Biochemist: How can a small binder grip a surface where aromatic and aliphatic side chains lie among both acids and bases? It has to cover the greasy parts without stranding a charge. Our target is an autophagy-related protein from Pentapetalae, a group of flowering plants.

Target: MGKSTAFKDTFTFEERCQESQDIIARYPDRLPVVVERYTKTDLPEMEKKKYLVPRDMSIGQFIHILSSRLHLSPGKALFIFVQNTLPQTSSLIESVYESFKDEDGFLYMCYSSEKTFGNMNGLSASC

Starting minibinder: SEEREAALAMIGEMPSEFYSEEEKQAILKRAKEEGAELMALVEEYRRKKEAGEMSEKERMGLLSRIDEAMLALLEKAQQ

The predicted pose of the binder on its target:
């Protein structure tokens, strides 16, 4: 498994701010989300990291879509972390976005096969 | 052509999770008729991926442009 470059390391802060502003202005029913793999998970890397997610999609619906893109076997766990917390699956993407969006205007998420990512106080949410 | 048909197949697979089946079919129909930009982007992505010639920044940029081109075709279909 090769190393992948984080989205924030690939684009400057100014580039990310401009991109998120453009997305929101152009596509008002969608929100810019970056999804990255937790470095210590056994889950595969996804090719696509940046998603234009419908505002009214639930976290649970989003998890289902990501599981499909990762080709996970039935019963394989997939957890989505936002700033070291597990959002409720009933929460809408827009609610999570407003609560946790980065200063650059993107919502950053991390995926893992294990729940312990967000339960370890003081550990970095290194994606 | 075979390259064009492969690109259309890729379009049908890549964005499907965030588009309804109706939206996906509208994108595919319009891509065949007036989606030259979308087709060129998908063909470039496929070619560079197969050759192993993409940096991470190029890959993210091409996928982003493909996504936006698909949304633009949907907007035209709704007008």
């Amino acid at each position: 498994m090769g190393k992948s470059t984080a989205f924030k390391d690939t684009f400057t802060f100014e580039e990310r701010c401009q991109e998120s502003q453009d997305i929101i202005a152009r596509y008002p029913d969608r929100l810019p989300v970056v999804v990255e793999r937790y470095t210590k998970t056994d889950l595969p890397e996804m090719e696509k990291k940046k998603y234009l997610v419908p505002r009214d999609m639930s976290i649970g619906q989003f998890i289902h879509i990501l599981s499909s893109r990762l080709h996970l076997s039935p019963g394989k766990a997939l957890f989505i972390f936002v700033q070291n917390t597990l959002p409720q699956t009933s929460s809408l993407i827009e609610s999570v976005y407003e609560s946790f969006k980065d200063e650059d205007g993107f919502l950053y998420m991390c995926y893992s096969s294990e729940k312990t990512f967000g339960n370890m106080n003081g550990l970095s949410a290194s994606c | 052509s075979e390259e064009r048909e492969a690109a259309l197949a890729m379009i049908g697979e890549m964005p499907s999770e965030f588009y309804s089946e109706e939206e996906k079919q509208a994108i595919l129909k319009r891509a065949k008729e007036e989606g030259a930009e979308l087709m060129a982007l998908v063909e470039e992505y496929r070619r560079k991926k197969e050759a192993g010639e993409m940096s991470e920044k190029e890959r993210m940029g091409l996928l982003s442009r493909i996504d936006e081109a698909m949304l633009a075709l949907l907007e035209k279909a709704q007008q």

Structural biologist: The binder approaches with a loop and its second and third helices. All structures and binding outcomes here come from computation, not measurement. Each round alters the template, the best design so far.

Biochemist: What does R59->F/L63->I do? In helix 3, R59 hydrogen-bonds to the backbone of target E47, and L63 rests on target K48.

Structural biologist: Predicted binding is much weaker, with no reliable pose. Phenylalanine cannot donate that side-chain hydrogen bond, and isoleucine suits helices less well, so either could be responsible.

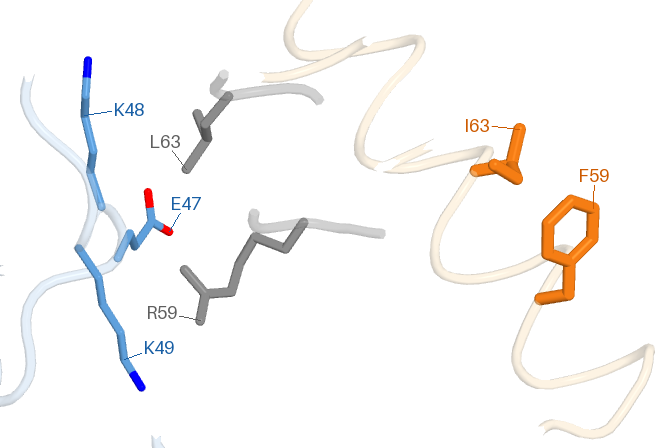
R59->F/L63->I overlaid on the earlier pose near target E47, K48 and K49, with old side chains gray, new ones orange and target residues blue. Throughout, dashed lines are the polar contacts of just the one model drawn; some don't hold up in repeat predictions, and the text doesn't count them.

Biochemist: And F18->I/Y45->F? The loop's F18 lies against target Y51, V53, M57, F62 and I65, while Y45 in helix 2 hydrogen-bonds to target E47.

Structural biologist: That scores below the template, and its placement is uncertain. Isoleucine may fill the hydrophobic patch poorly, but the tyrosine hydroxyl is also gone.

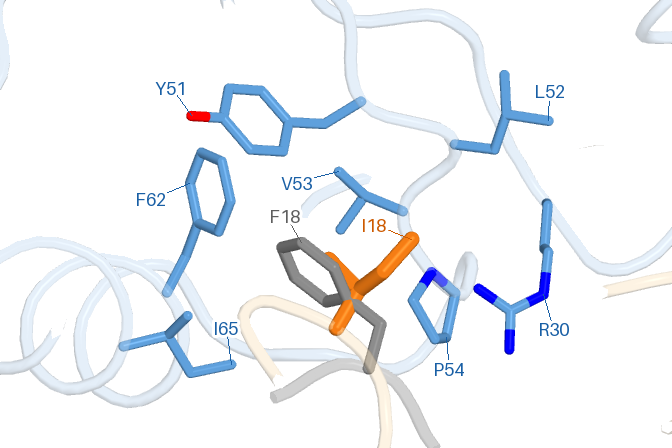
F18->I with target R30, Y51, V53, F62 and I65.

Biochemist: K57->R/E68->K, in helix 3? K57 touches target T10 and F11 and pairs with E15. E68 meets target Y27, close to the acidic E19.

Structural biologist: The modelled interface improves greatly, and this becomes the template. R57 keeps the lysine's contacts and adds a hydrogen bond to the target's T10 backbone. K68 turns repulsion from target E19 into a salt bridge, despite nearby K50. Both plausibly help.

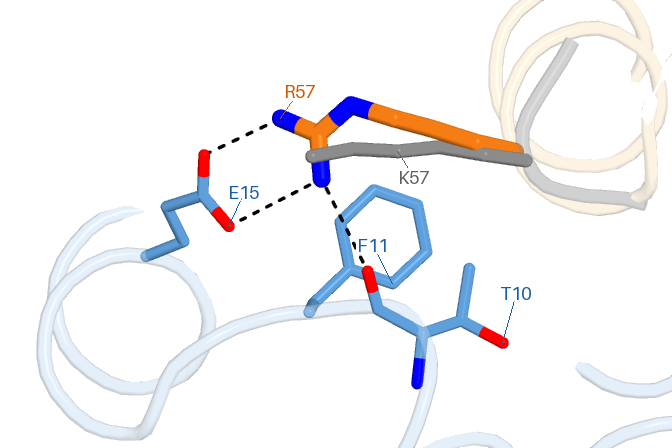
K57->R with target T10, F11 and E15.

Biochemist: What about E23->M/S64->P? E23, in helix 2, grazes target R30, and S64 hydrogen-bonds to target E19 and K50.

Structural biologist: Predicted binding is sharply reduced, and no convincing complex forms. Proline removes the hydroxyl and probably distorts helix 3, though the methionine may contribute.

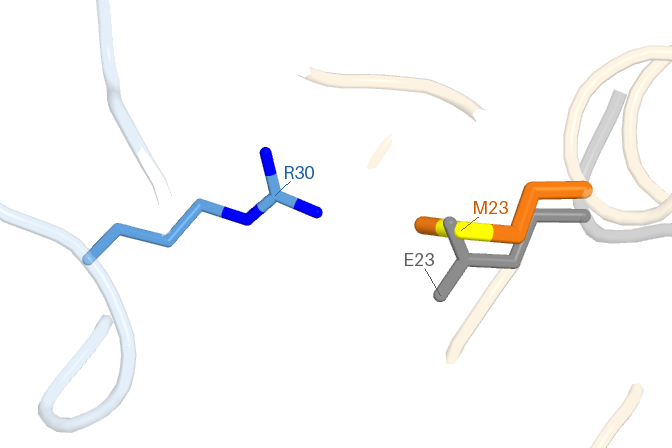
E23->M overlaid on the earlier pose near target R30.

Biochemist: F18->N/D67->K? F18 covers the hydrophobic patch, and D67 in helix 3 forms a salt bridge with target K48.

Structural biologist: It scores far below the template, without a trustworthy pose. A polar amide on a greasy surface and a lysine facing another lysine are both likely liabilities.

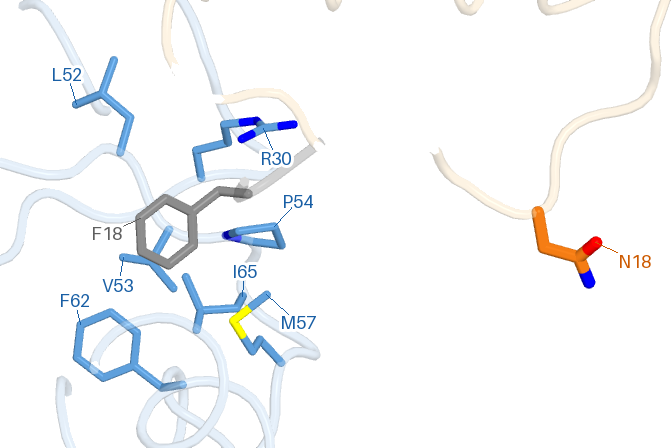
F18->N overlaid on the earlier pose near target V53, P54, M57, F62 and I65.

Biochemist: Y45->N/L63->D changes the binder's contacts with target E47 and K48, respectively. What follows?

Structural biologist: The modelled interface deteriorates. N45 loses touch with the target, and D63 only brushes K48, forming no salt bridge. Both side chains may be too short.

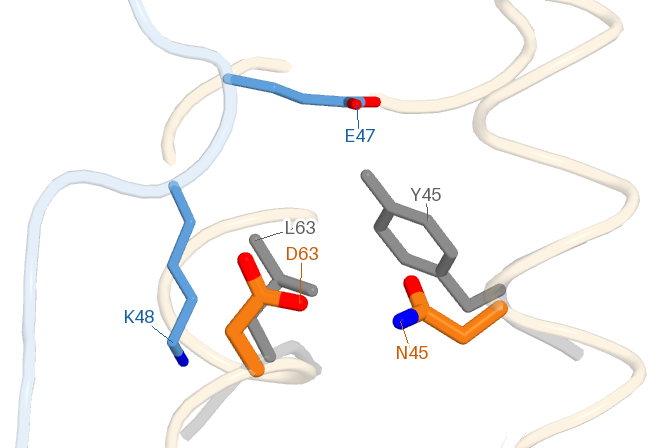
Y45->N/L63->D with target E47 and K48.

Biochemist: And K49->T/R57->H? The binder's K49, in helix 2, pairs with target E47, and R57 holds target T10, F11 and E15.

Structural biologist: Predicted binding is far weaker. T49 makes no lasting contact. H57 still touches T10 and F11 but loses the hydrogen bond and salt bridge. Leaving both target glutamates without these cations probably costs a lot.

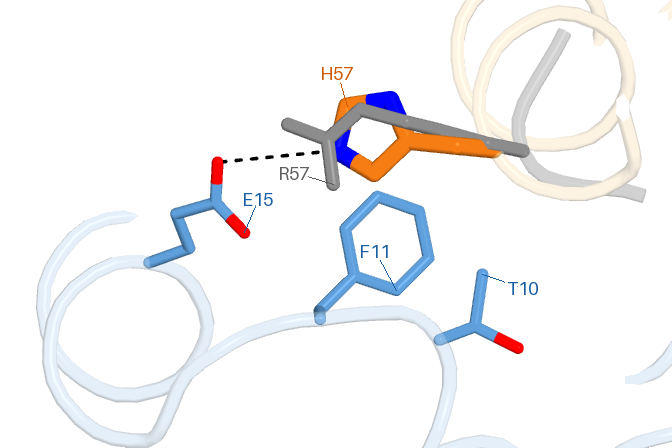
R57->H with target T10, F11 and E15.

Biochemist: M60->E/A72->D, in helix 3? M60 nestles against target F7, T10, F11 and K49, while A72 has no regular partner.

Structural biologist: Predicted binding is improved, and we carry both forward. E60 retains much of the packing and hydrogen-bonds to the backbone of target K49 and K50. D72 gains a salt bridge to target R26 and a hydrogen bond to Y27. Glutamate may fit because its methylenes pack while its tip accepts hydrogen bonds, although the credit cannot be divided.

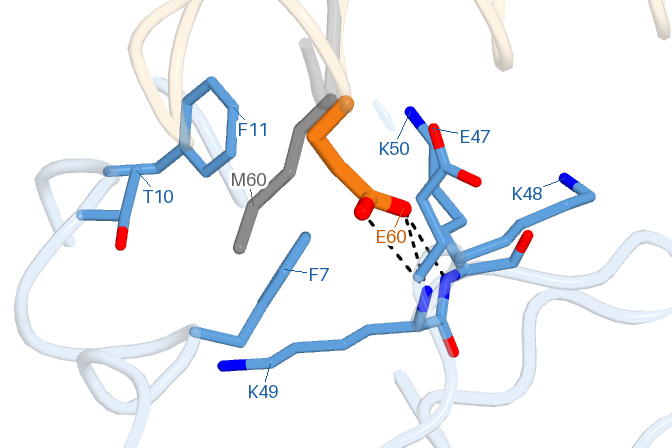
M60->E with target F7, T10, F11, K49 and K50.

Biochemist: S16->W/K68->L? The loop's S16 skims target I65 and R69, and K68 engages target E19 and Y27.

Structural biologist: The modelled interface deteriorates badly, and the binder shifts. W16 finds no stable partner, while L68 keeps Y27 but loses E19. The bulky tryptophan may unsettle the loop, so the lost salt bridge need not be the cause.

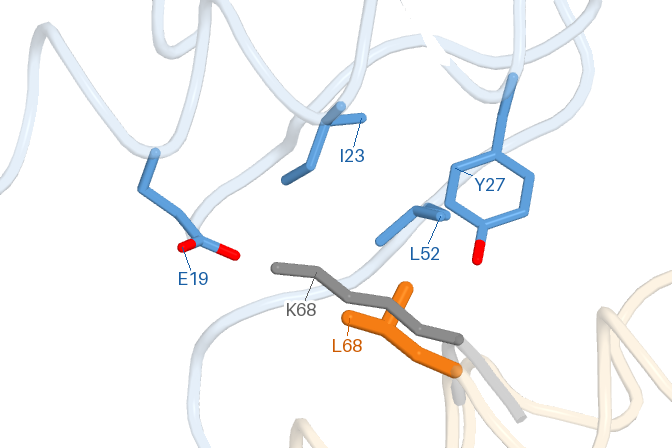
K68->L with target E19, I23, Y27 and L52.

Biochemist: What of E17->I/M39->I? E17, in the loop, touches target K48 and pairs with R69. M39, in helix 2, stays off the target.

Structural biologist: This scores above the template and takes its place. I17 packs against target Y51, I65 and R69, while I39 remains out of contact. Covering hydrophobic surface probably outweighs the salt bridge, though I39 could act indirectly.

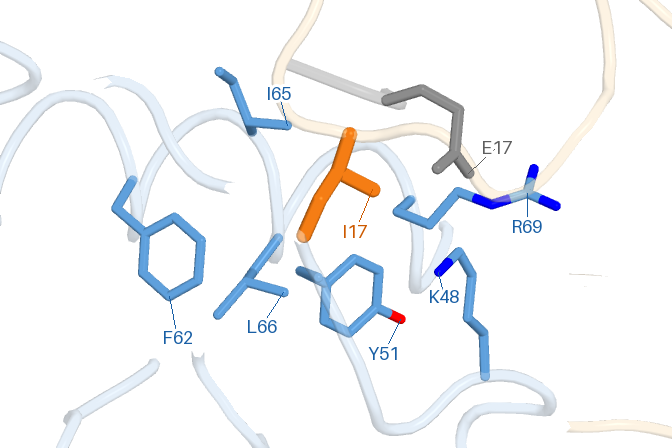
E17->I with target K48, Y51, F62, I65 and R69.

Biochemist: E56->F/K68->F? E56, in helix 3, touches target S4 and hydrogen-bonds to T5. K68 still pairs with target E19.

Structural biologist: Predicted binding is essentially unchanged, so the template stays. F56 lies against target T5, F7, T10 and K49, and F68 against E19, I23, Y27 and L52. Broader packing seems to offset the lost polar bonds, suggesting position 68 need not be positive.

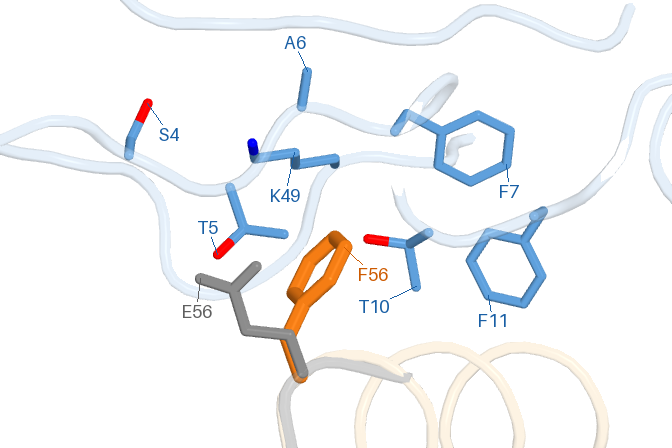
E56->F with target S4, T5, F7, T10 and K49.

Biochemist: K49->D/L71->D? Binder K49 pairs with target E47, and L71 in helix 3 covers target Y27, R30 and L52.

Structural biologist: Predicted binding is greatly reduced. D49 puts an acid beside E47. D71 gains a salt bridge with target R26 but gives up R30 and L52, and the binder's I17 leaves its patch. Repulsion and lost packing probably outweigh the new pairing.

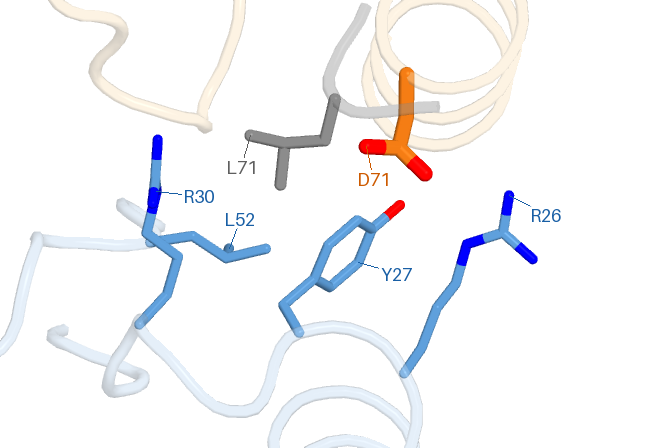
L71->D with target R26, Y27, R30 and L52.

Biochemist: And K49->E/L74->M? That alters the same partner of target E47, plus a helix 3 leucine that hardly reaches target R30.

Structural biologist: It scores below the template. E49 faces a like charge, binder R59 loses its hydrogen bond to E47, and M74 makes no consistent contact. Since L74 touches so little, the charge reversal is the likelier cause.

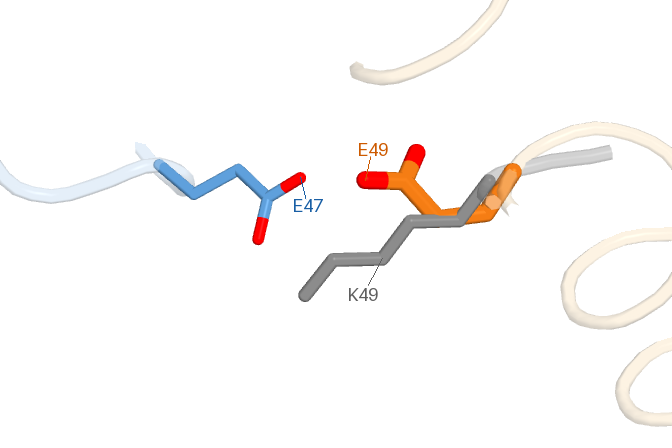
K49->E with target E47.

Biochemist: R59->H/D67->W? R59 bonds to the target's E47 backbone, and D67 pairs with target K48.

Structural biologist: Predicted binding is much weaker, and the pose cannot be trusted. Histidine may lack the reach, while tryptophan swaps a complementary charge for bulk.

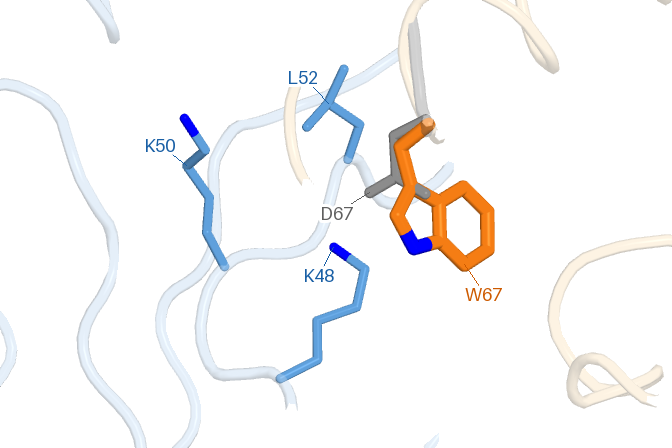
D67->W overlaid on the earlier pose near target K48, K50 and L52.

Biochemist: P15->Q/K49->I? The loop's P15 leans on target K48, and binder K49 has its salt bridge to target E47.

Structural biologist: The modelled interface deteriorates. Q15 only grazes target R69, and I49 scarcely meets E47. Removing the positive charge may hurt even without repulsion, though losing proline could also loosen the loop.

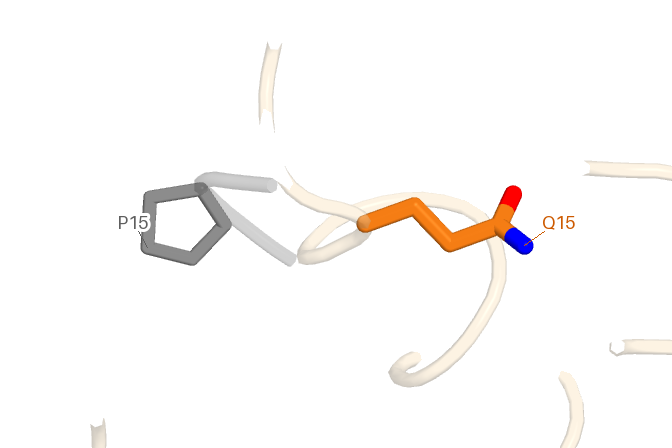
P15->Q with the old binder overlaid on the new pose and no target residue near enough to draw.

Biochemist: Y19->K/G61->R? The loop's Y19 rests on target R30, and G61 in helix 3 has no steady partner.

Structural biologist: Predicted binding is stronger, making this the template. K19 touches target P54, and R61 lies against F11. The loop rearranges: the backbones of P15 and S16 bond to target R69 and that of I17 to R30, while F18 leaves target Y51 and V53. The gain may come from this reseating, from R61's packing, or from replacing a helix-weakening glycine.

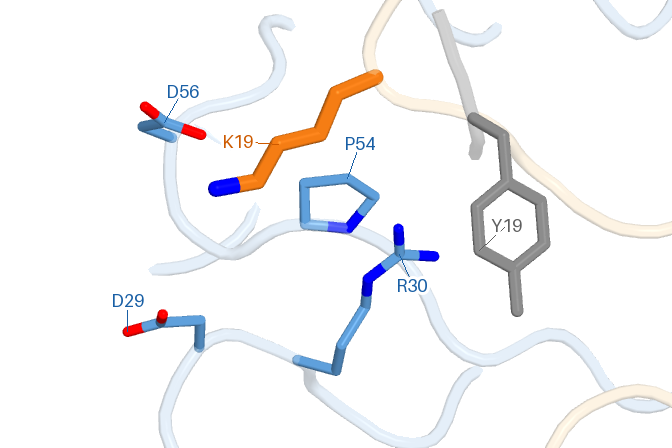
Y19->K with the old binder overlaid on the new pose near target D29, R30, P54 and D56.

Biochemist: What about K49->E/D67->W together? Binder K49 pairs with target E47, while D67 pairs with target K48 and touches L52.

Structural biologist: The combination scores far below the template, with no dependable pose. Both salt bridges become impossible, which probably explains it and agrees with the earlier replacements at these positions.

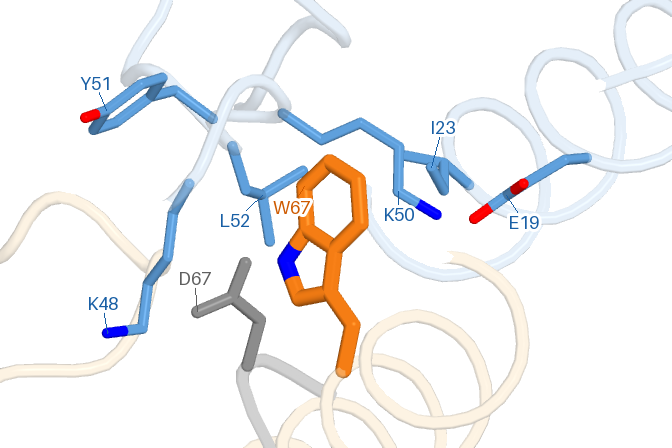
D67->W with target K48, K50, Y51 and L52.

Biochemist: R57->E/S64->E? R57 engages target T10, F11 and E15, and S64 hydrogen-bonds to target E19 and K50.

Structural biologist: Predicted binding is reduced. E57 still packs but sits near the target's acidic E15. E64 pairs with target K50 yet crowds E19. Those repulsions apparently outweigh the gains, even with binder R61 now reaching E15.

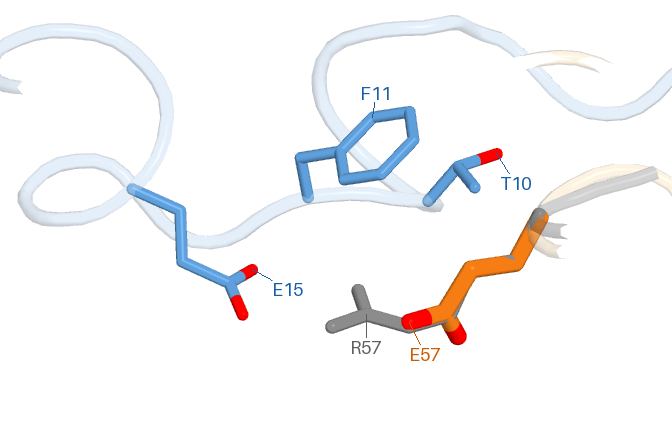
R57->E with target T10, F11 and E15.

Biochemist: Which design comes out best?

Structural biologist: The one carrying E17->I/Y19->K/M39->I/K57->R/M60->E/G61->R/E68->K/A72->D. It scores far above the start, with a confidently modelled interface.

Final minibinder: SEEREAALAMIGEMPSIFKSEEEKQAILKRAKEEGAELIALVEEYRRKKEAGEMSERERERLLSRIDKAMLDLLEKAQQ

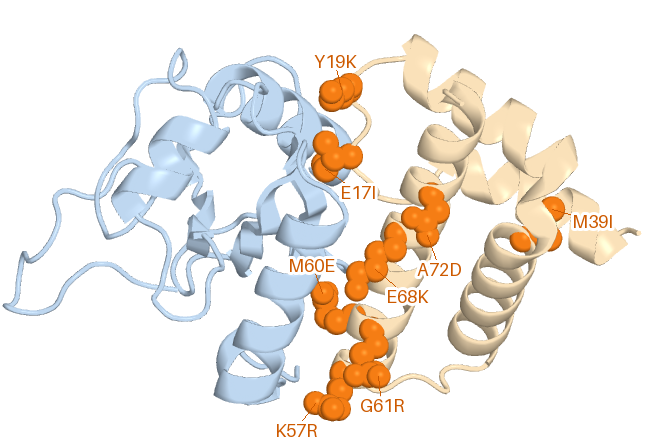
The whole final complex, with the target pale blue, the binder pale orange and side chains that differ from the start as orange spheres.

Biochemist: So what does this target want from a binder?

Structural biologist: Replacements come in pairs, so single-position preferences are inferences. The predictions favor a hydrophobic loop residue over target Y51, M57, F62 and I65, a role that I17 takes over from F18, and leucine at 71 over target Y27 and L52.

Elsewhere they favor matched polar groups on the binder: K49, R59 and Y45 around target E47, D67 and L63 at target K48, and R57 at target E15. E60 bonds to the target backbone, S64 fits between target E19 and K50, D72 bonds to target Y27, and R61 covers target F11. Position 68 suits lysine, though phenylalanine there and at 56 scores about as well.

They disfavor acids facing the target's glutamates, losing the charge at 49, 57, 59 or 67, proline at 64, and small polar side chains in place of hydrophobic packing at 18, 63 or 71.